# Side-chain changes in a minibinder against VNG_0879C

The target is UPF0212 protein VNG_0879C from Halobacterium salinarum.

Target sequence: MSNYVVAMEAAWLVRDVENSDDAIGVAVSEAGKRLNDQDLDYVEVEAGVTGCPACGEGLDAAFLAANTALVGLVLELTVFNADSDEHAQRIAKSEVGGALRDVPLEVIDVIEDGDAPAEEA

Starting binder: SNLRRFLRMLIRLFLYEATLARQAQRVVDAMGRMSPGEVVREVEIIRSFGRQFGEGFDLFIAWARSQ

Folding the sequences together gives this model.
């Protein structure tokens, strides 16, 4: 068994914002509060970064329509004493998904703690 | 790596579409409590996101072609 760092991406809906920077701040704050309310305050939350590294074109962390925004967030936690990386992913998705309920969520990376098993070829 | 970044872009677009579908369902569930003006506004917001996601897919395709 090992500890695993699991990263997930969530799509957060935010109302009553004027611009992308405000939307990002609100989304991070709301996600952090909901995680904390469920005793998951150790889950790190930040806005997702997307873009073409060569040309600079890409998706913004937030899309804005009127005063409503969709914000991509990256959530990261350590899962302790898992049997495998697949087991760690199921635990992380179950715990975080339970706290976030109606927020779409997908695992994007799993790394053995202190090691980089997803990077090993 | 560029492949990992590529897959993250695709996952994000997919998650945005999933959120949009859930928002559309919320509007359907709430229609009986909304004015016609409120329904139209919500539908226009959903439509605007759909157009923006289409532009995101176009950007993704253009990037893939440039590889």
């Amino acid at each position: 068994m090992s500890n695993y760092v699991v990263a997930m991406e969530a799509a957060w809906l935010v109302r009553d914002v004027e611009n992308s920077d405000d939307a990002i701040g609100v989304a991070v704050s709301e996600a952090g509060k909901r995680l904390n309310d469920q005793d998951l305050d150790y889950v790190e939350v930040e806005a997702g970064v997307t873009g073409c590294p060569a040309c600079g074109e890409g998706l913004d962390a937030a899309f804005l329509a009127a005063n409503t925004a969709l914000v991509g967030l990256v959530l990261e936690l350590t899962v302790f004493n898992a049997d495998s990386d697949e087991h760690a992913q199921r635990i992380a998705k179950s715990e975080v998904g339970g706290a976030l309920r109606d927020v779409p969520l997908e695992v994007i990376d799993v790394i053995e703690d202190g090691d980089a098993p997803a990077e090993e070829a | 790596s560029n492949l990992r970044r590529f897959l993250r872009m695709l996952i994000r677009l997919f998650l945005y579409e999933a959120t949009l579908a859930r928002q559309a369902q919320r509007v359907v569930d709430a229609m009986g409590r909304m004015s016609p003006g409120e329904v139209v506004r919500e539908v226009e917001i959903i439509r605007s996101f759909g157009r923006q996601f289409g532009e995101g897919f176009d950007l993704f395709i253009a990037w893939a072609r440039s590889q």

All structures and binding outcomes here are computed predictions, not measurements.

## Step 1

What does L7R, in helix 1, do to the starting binder, our first reference?

Result: The variant is predicted to bind more tightly and becomes the reference. Leucine has no stable target contact, whereas arginine hydrogen-bonds to the backbone of target I108. Binder R12 also gains contact with target L59 and G72, and binder R22 forms a salt bridge with target D102. Position 7 may simply suit a polar residue.

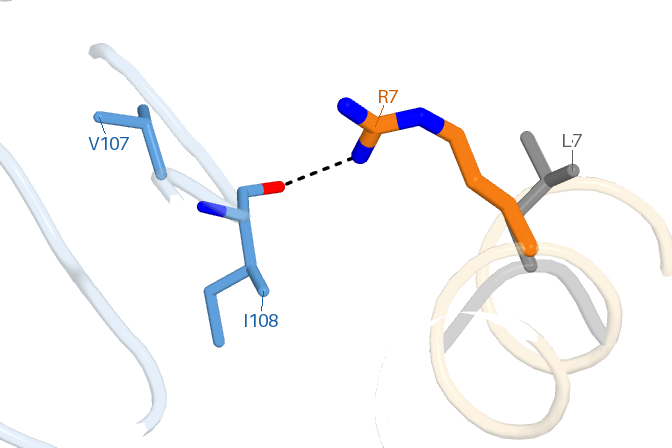
L7R beside target V107 and I108, with the old side chain gray, the new one orange and target residues blue. The close-ups each come from a single predicted structure, whose polar contacts are dashed; the text goes by what most predictions agree on, which may be fewer bonds.

## Step 2

How does Y16E, midway along helix 1, fare?

Result: It is expected to reduce affinity greatly, so Y16 stays. The tyrosine lies against target A11, F63, L70, V71 and G72 and hydrogen-bonds to the backbone of A61 and G72. The variant cannot be placed reliably, probably because a shorter, charged side chain suits this hydrophobic patch poorly.

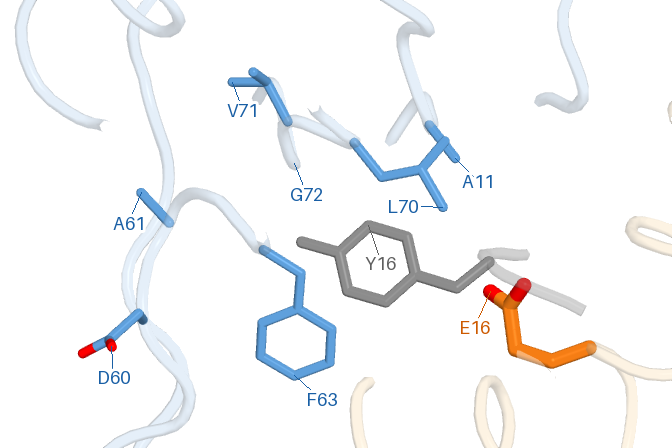
Y16E laid onto the reference pose, near target A11, A61, F63, L70 and G72.

## Step 3

What follows from W63Y, late in helix 2?

Result: Predicted binding is essentially unchanged, and the reference stands. Tryptophan touches target P53 and A54, while tyrosine touches C52 and P53, so either ring seems adequate.

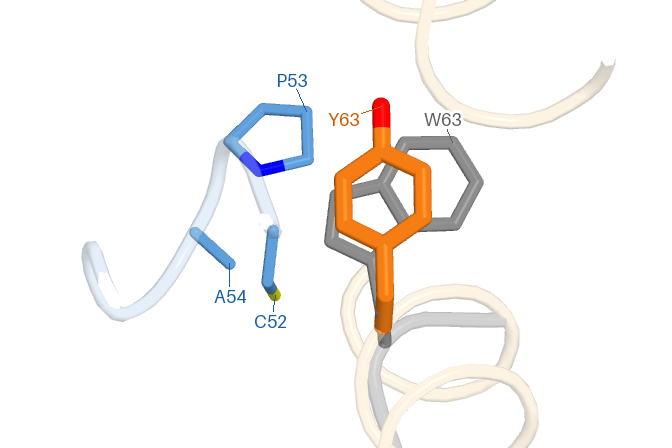
W63Y with target C52, P53 and A54.

## Step 4

What about the combination I11Y/L13V/W63Y?

Result: This variant is predicted to bind far more weakly and is dropped. In helix 1, Y11 still meets target I108, but the shorter V13 only grazes target L59. Binder Y63 has no lasting contact, and binder T19 loses its hydrogen bond to target A11. Since W63Y alone is neutral, the helix 1 changes or their combination with it are the likely cause.

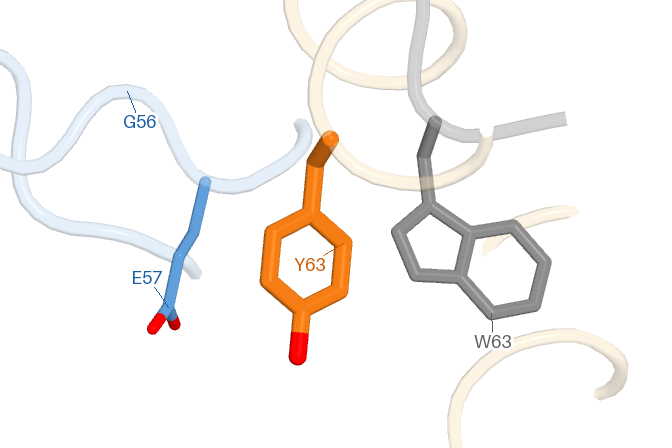
W63Y near target G56 and E57, with the old binder laid onto the new pose.

## Step 5

How does R8K/F49Y/L59S compare with the reference?

Result: A large reduction in affinity is expected, and none of the changes is kept. In the reference, binder R8 leans on target I108, binder F49 in helix 2 nestles among target F63, L64, A65, T68, A69 and L70, and binder L59 has no consistent partner. The variant's position is uncertain. Burying a hydroxyl at 49 could be costly, but the three effects cannot be separated.

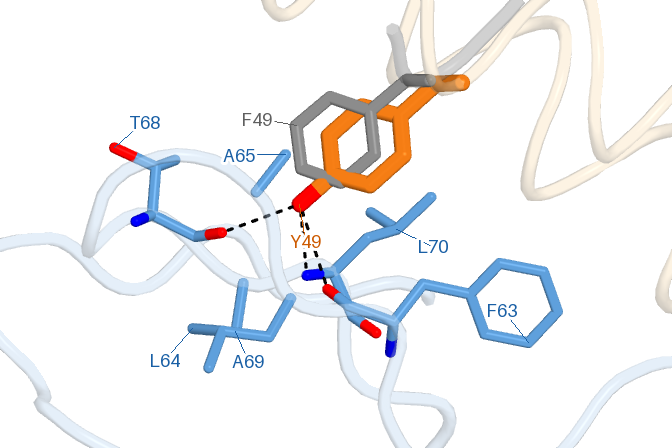
F49Y among target F63, L64, A65, T68, A69 and L70.

## Step 6

What is the effect of M9F/T19W/L59S?

Result: Much weaker binding is predicted, so the reference holds. Binder M9 normally touches target L59, while binder T19 meets target L70 and P104 and hydrogen-bonds to the A11 backbone. No dependable complex emerges for the variant. Tryptophan may be too bulky, though M9F could also matter, as could L59S, shared with step 5.

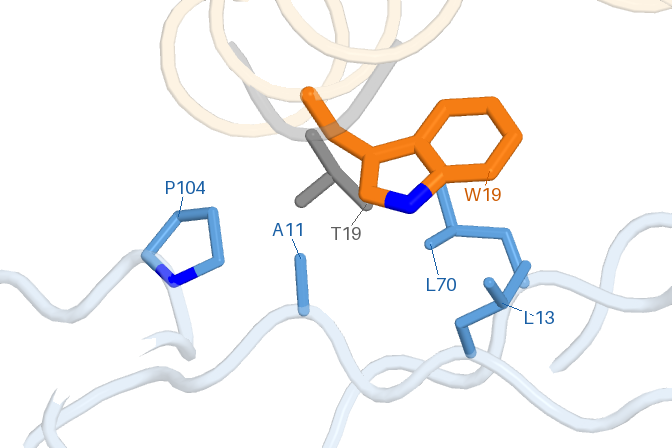
T19W beside target A11, L13, L70 and P104.

## Step 7

What happens with L15W, in helix 1?

Result: The change is expected to reduce affinity sharply and is discarded. Leucine fits against target E9, P104, L105 and E106. With tryptophan, the binder finds no convincing placement, suggesting that the site favors a compact hydrophobic side chain.

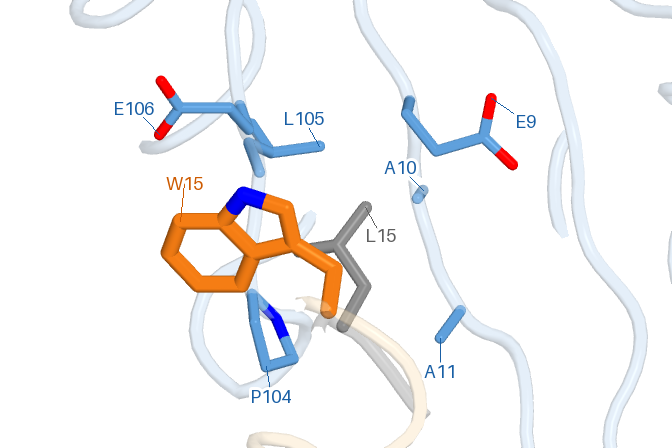
L15W near target E9, P104, L105 and E106.

## Step 8

Where does T19M/I45F/L59V leave the binder?

Result: It is predicted to bind more weakly, and the reference remains. Binder M19 adds contact with target L13 but gives up the A11 hydrogen bond. In helix 2, F45 extends beyond target T68 to L13, A65 and L70, and binder V59 reaches target C52. However, binder F49 loses target T68 and A69, and binder Q52 loses its hydrogen bond to target L64. The larger side chains may be displacing useful neighbors.

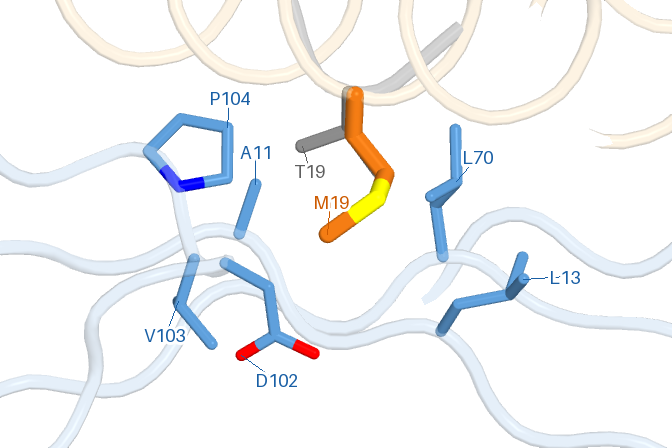
T19M with target A11, L13, L70 and P104.

## Step 9

How does the binder respond to F53I, in helix 2?

Result: It is predicted to bind far more tightly, making L7R/F53I the reference. Phenylalanine touches target F63 and L70, whereas isoleucine keeps only F63, and binder R22 loses its salt bridge to target D102. These contacts do not explain the gain. Perhaps the smaller side chain lets the helices settle better.

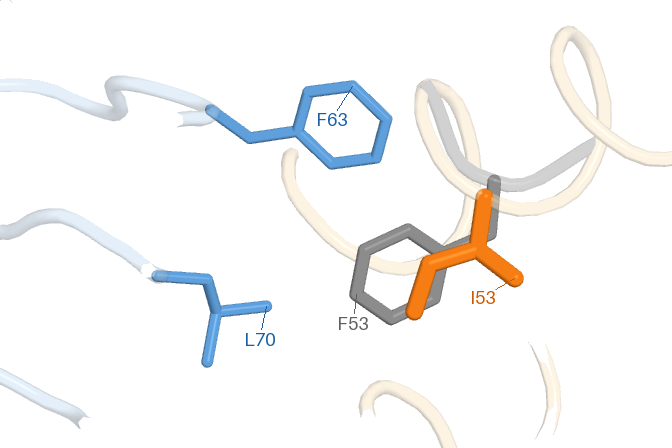
F53I beside target F63 and L70.

## Step 10

What does R7N do?

Result: Expected affinity stays about level, and R7 is retained. Asparagine loses the hydrogen bond to target I108, so that bond appears dispensable here and may not account for step 1.

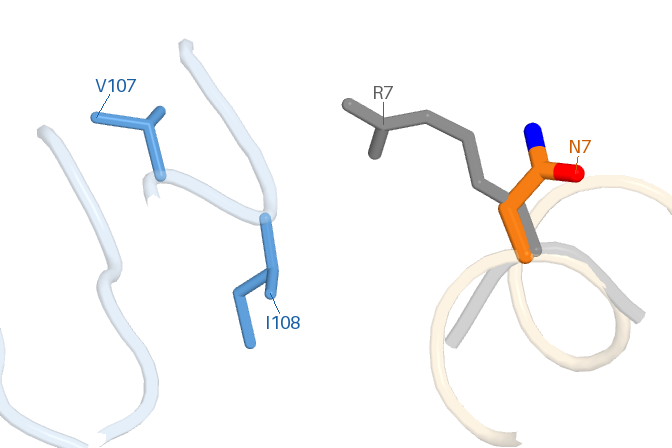
R7N near target V107 and I108.

## Step 11

How does A18L, in helix 1, compare?

Result: The variant is predicted to bind about as tightly and is not adopted. Both side chains rest on target P104, and the extra bulk finds no new partner.

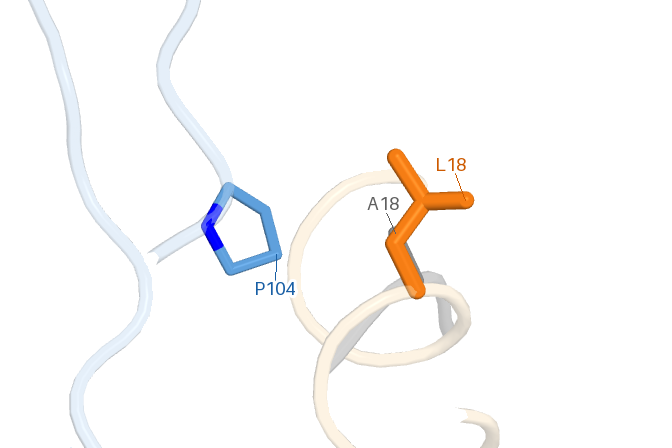
A18L beside target P104.

## Step 12

What comes of F49W?

Result: It is expected to reduce affinity, so F49 stays. Tryptophan reaches target L13 and hydrogen-bonds to the F63 backbone, but surrenders packing against F63 and L64. Binder R12 also loses a hydrogen bond to target D60. The patch seems to prefer phenylalanine's smaller, wholly nonpolar ring.

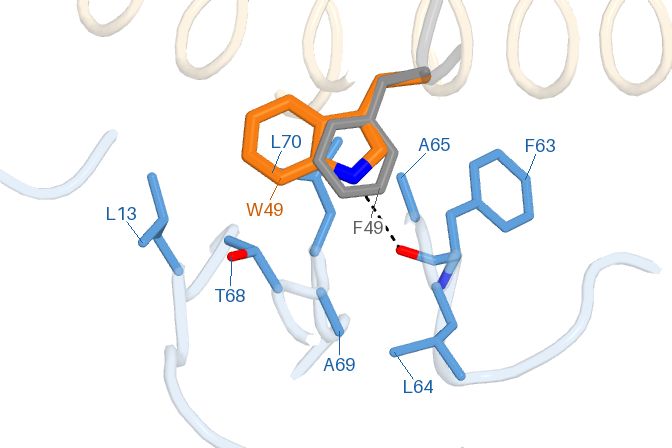
F49W among target L13, F63, L64, A65, T68, A69 and L70.

## Step 13

What does A18Q/T19V/R22H, all in helix 1, bring?

Result: The set is expected to enhance affinity and joins the reference. Binder Q18 still touches target P104. V19 trades threonine's hydrogen bond for nonpolar contact with target A11 and L13, keeping L70 and P104. H22 loses arginine's bond to the target D102 backbone and only brushes that loop. Elsewhere, binder F6 meets target C52, and binder Q23 hydrogen-bonds to target R15. Valine, shaped like threonine but hydrophobic, plausibly helps, although it is not tested alone.

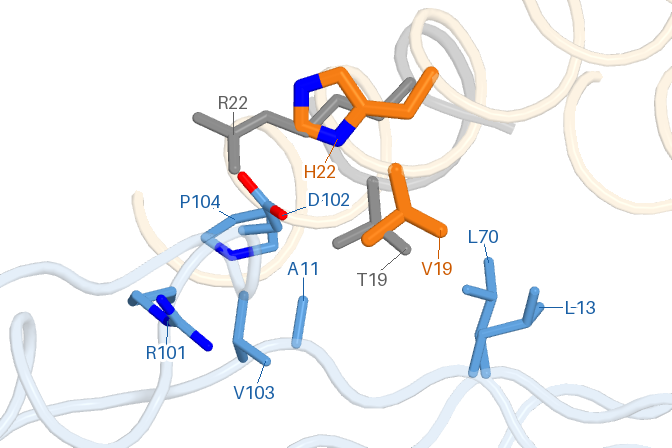
T19V and R22H near target A11, L13, L70, D102 and P104.

## Step 14

How does Q52G, in helix 2, affect binding?

Result: The binder is predicted to bind more weakly, so Q52 is kept. Glutamine lies against target F63 and hydrogen-bonds to the L64 backbone. Glycine loses that bond and scarcely reaches F63, and binder F49 slips from target L64. Glycine's flexibility may also loosen the helix.

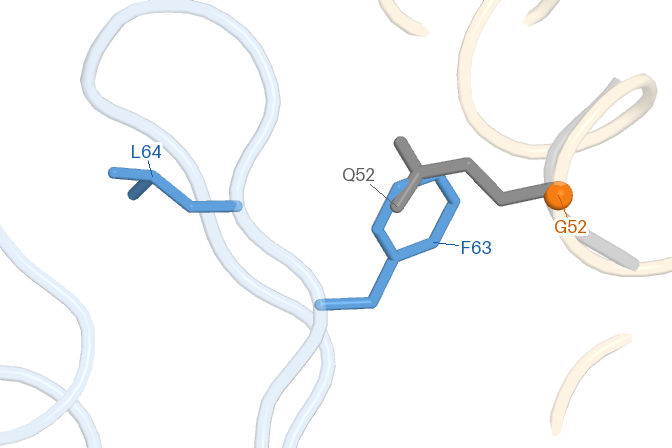
Q52G with target F63 and L64.

## Step 15

What is the outcome of L15R/Q52I/Q67E?

Result: Predicted affinity falls steeply, and the set is rejected. At binder position 15, arginine keeps target P104, L105 and E106 but loses E9, despite their opposite charges. Binder I52 retains target F63 without the L64 hydrogen bond. The terminal residue 67 makes no persistent contact either way, so the first two changes are the likelier causes.

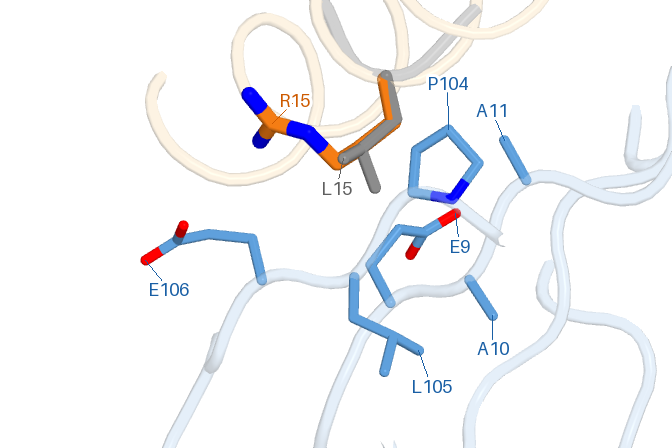
L15R near target E9, P104, L105 and E106.

## Step 16

What happens when H22R restores the original arginine?

Result: Little difference in affinity is expected, and H22 remains. Arginine regains close contact with target D102 and P104, including the D102 backbone bond, while binder Q23 loses its bond to target R15. This points to A18Q, T19V or both as the source of the gain in step 13.

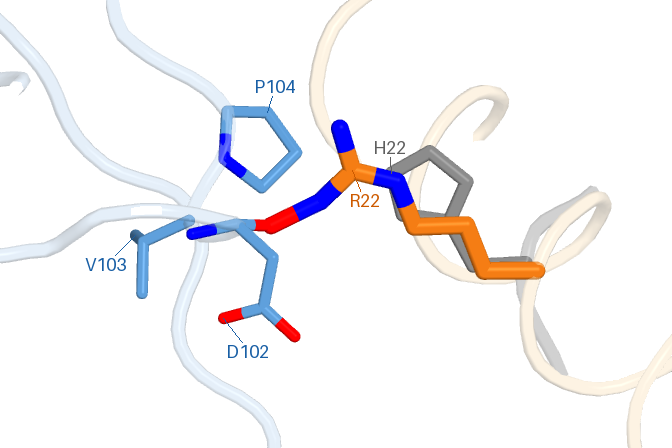
H22R beside target D102, V103 and P104.

## The final design

The best design of the series carries L7R/A18Q/T19V/R22H/F53I and is predicted to bind far more tightly than the start, with a confidently modelled interface.

Final sequence: SNLRRFRRMLIRLFLYEQVLAHQAQRVVDAMGRMSPGEVVREVEIIRSFGRQIGEGFDLFIAWARSQ

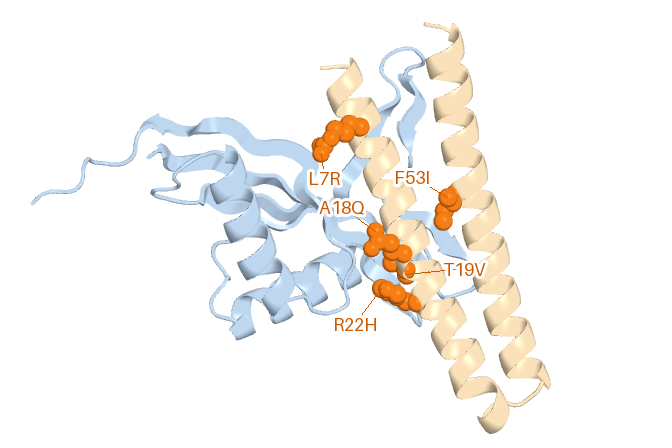
The final complex, with the target pale blue, the binder pale orange and side chains that differ from the start as orange spheres.

## What this target wants

The predictions favor closely fitted hydrophobic side chains against the target's strands. On binder helix 1, that means aromatic Y16 against target F63 and L70, compact L15 beside target P104, and probably a small residue such as valine at 19. On helix 2, they favor phenylalanine at 49 and isoleucine over phenylalanine at 53.

Polar contacts surround this center. Glutamine is favored at binder position 52, where it reaches the target L64 backbone. Binder R4, R12 and E42 form modelled salt bridges with target D109, E9 and R15, respectively, though none is varied. Position 7 seems to prefer a polar residue, while 18, 22 and 63 tolerate the alternatives tried singly.

The predictions argue against glutamate at 16, tryptophan at 15 or 49, and glycine at 52. Bulky residues at 19 also look unfavorable, although that evidence comes only from combined changes.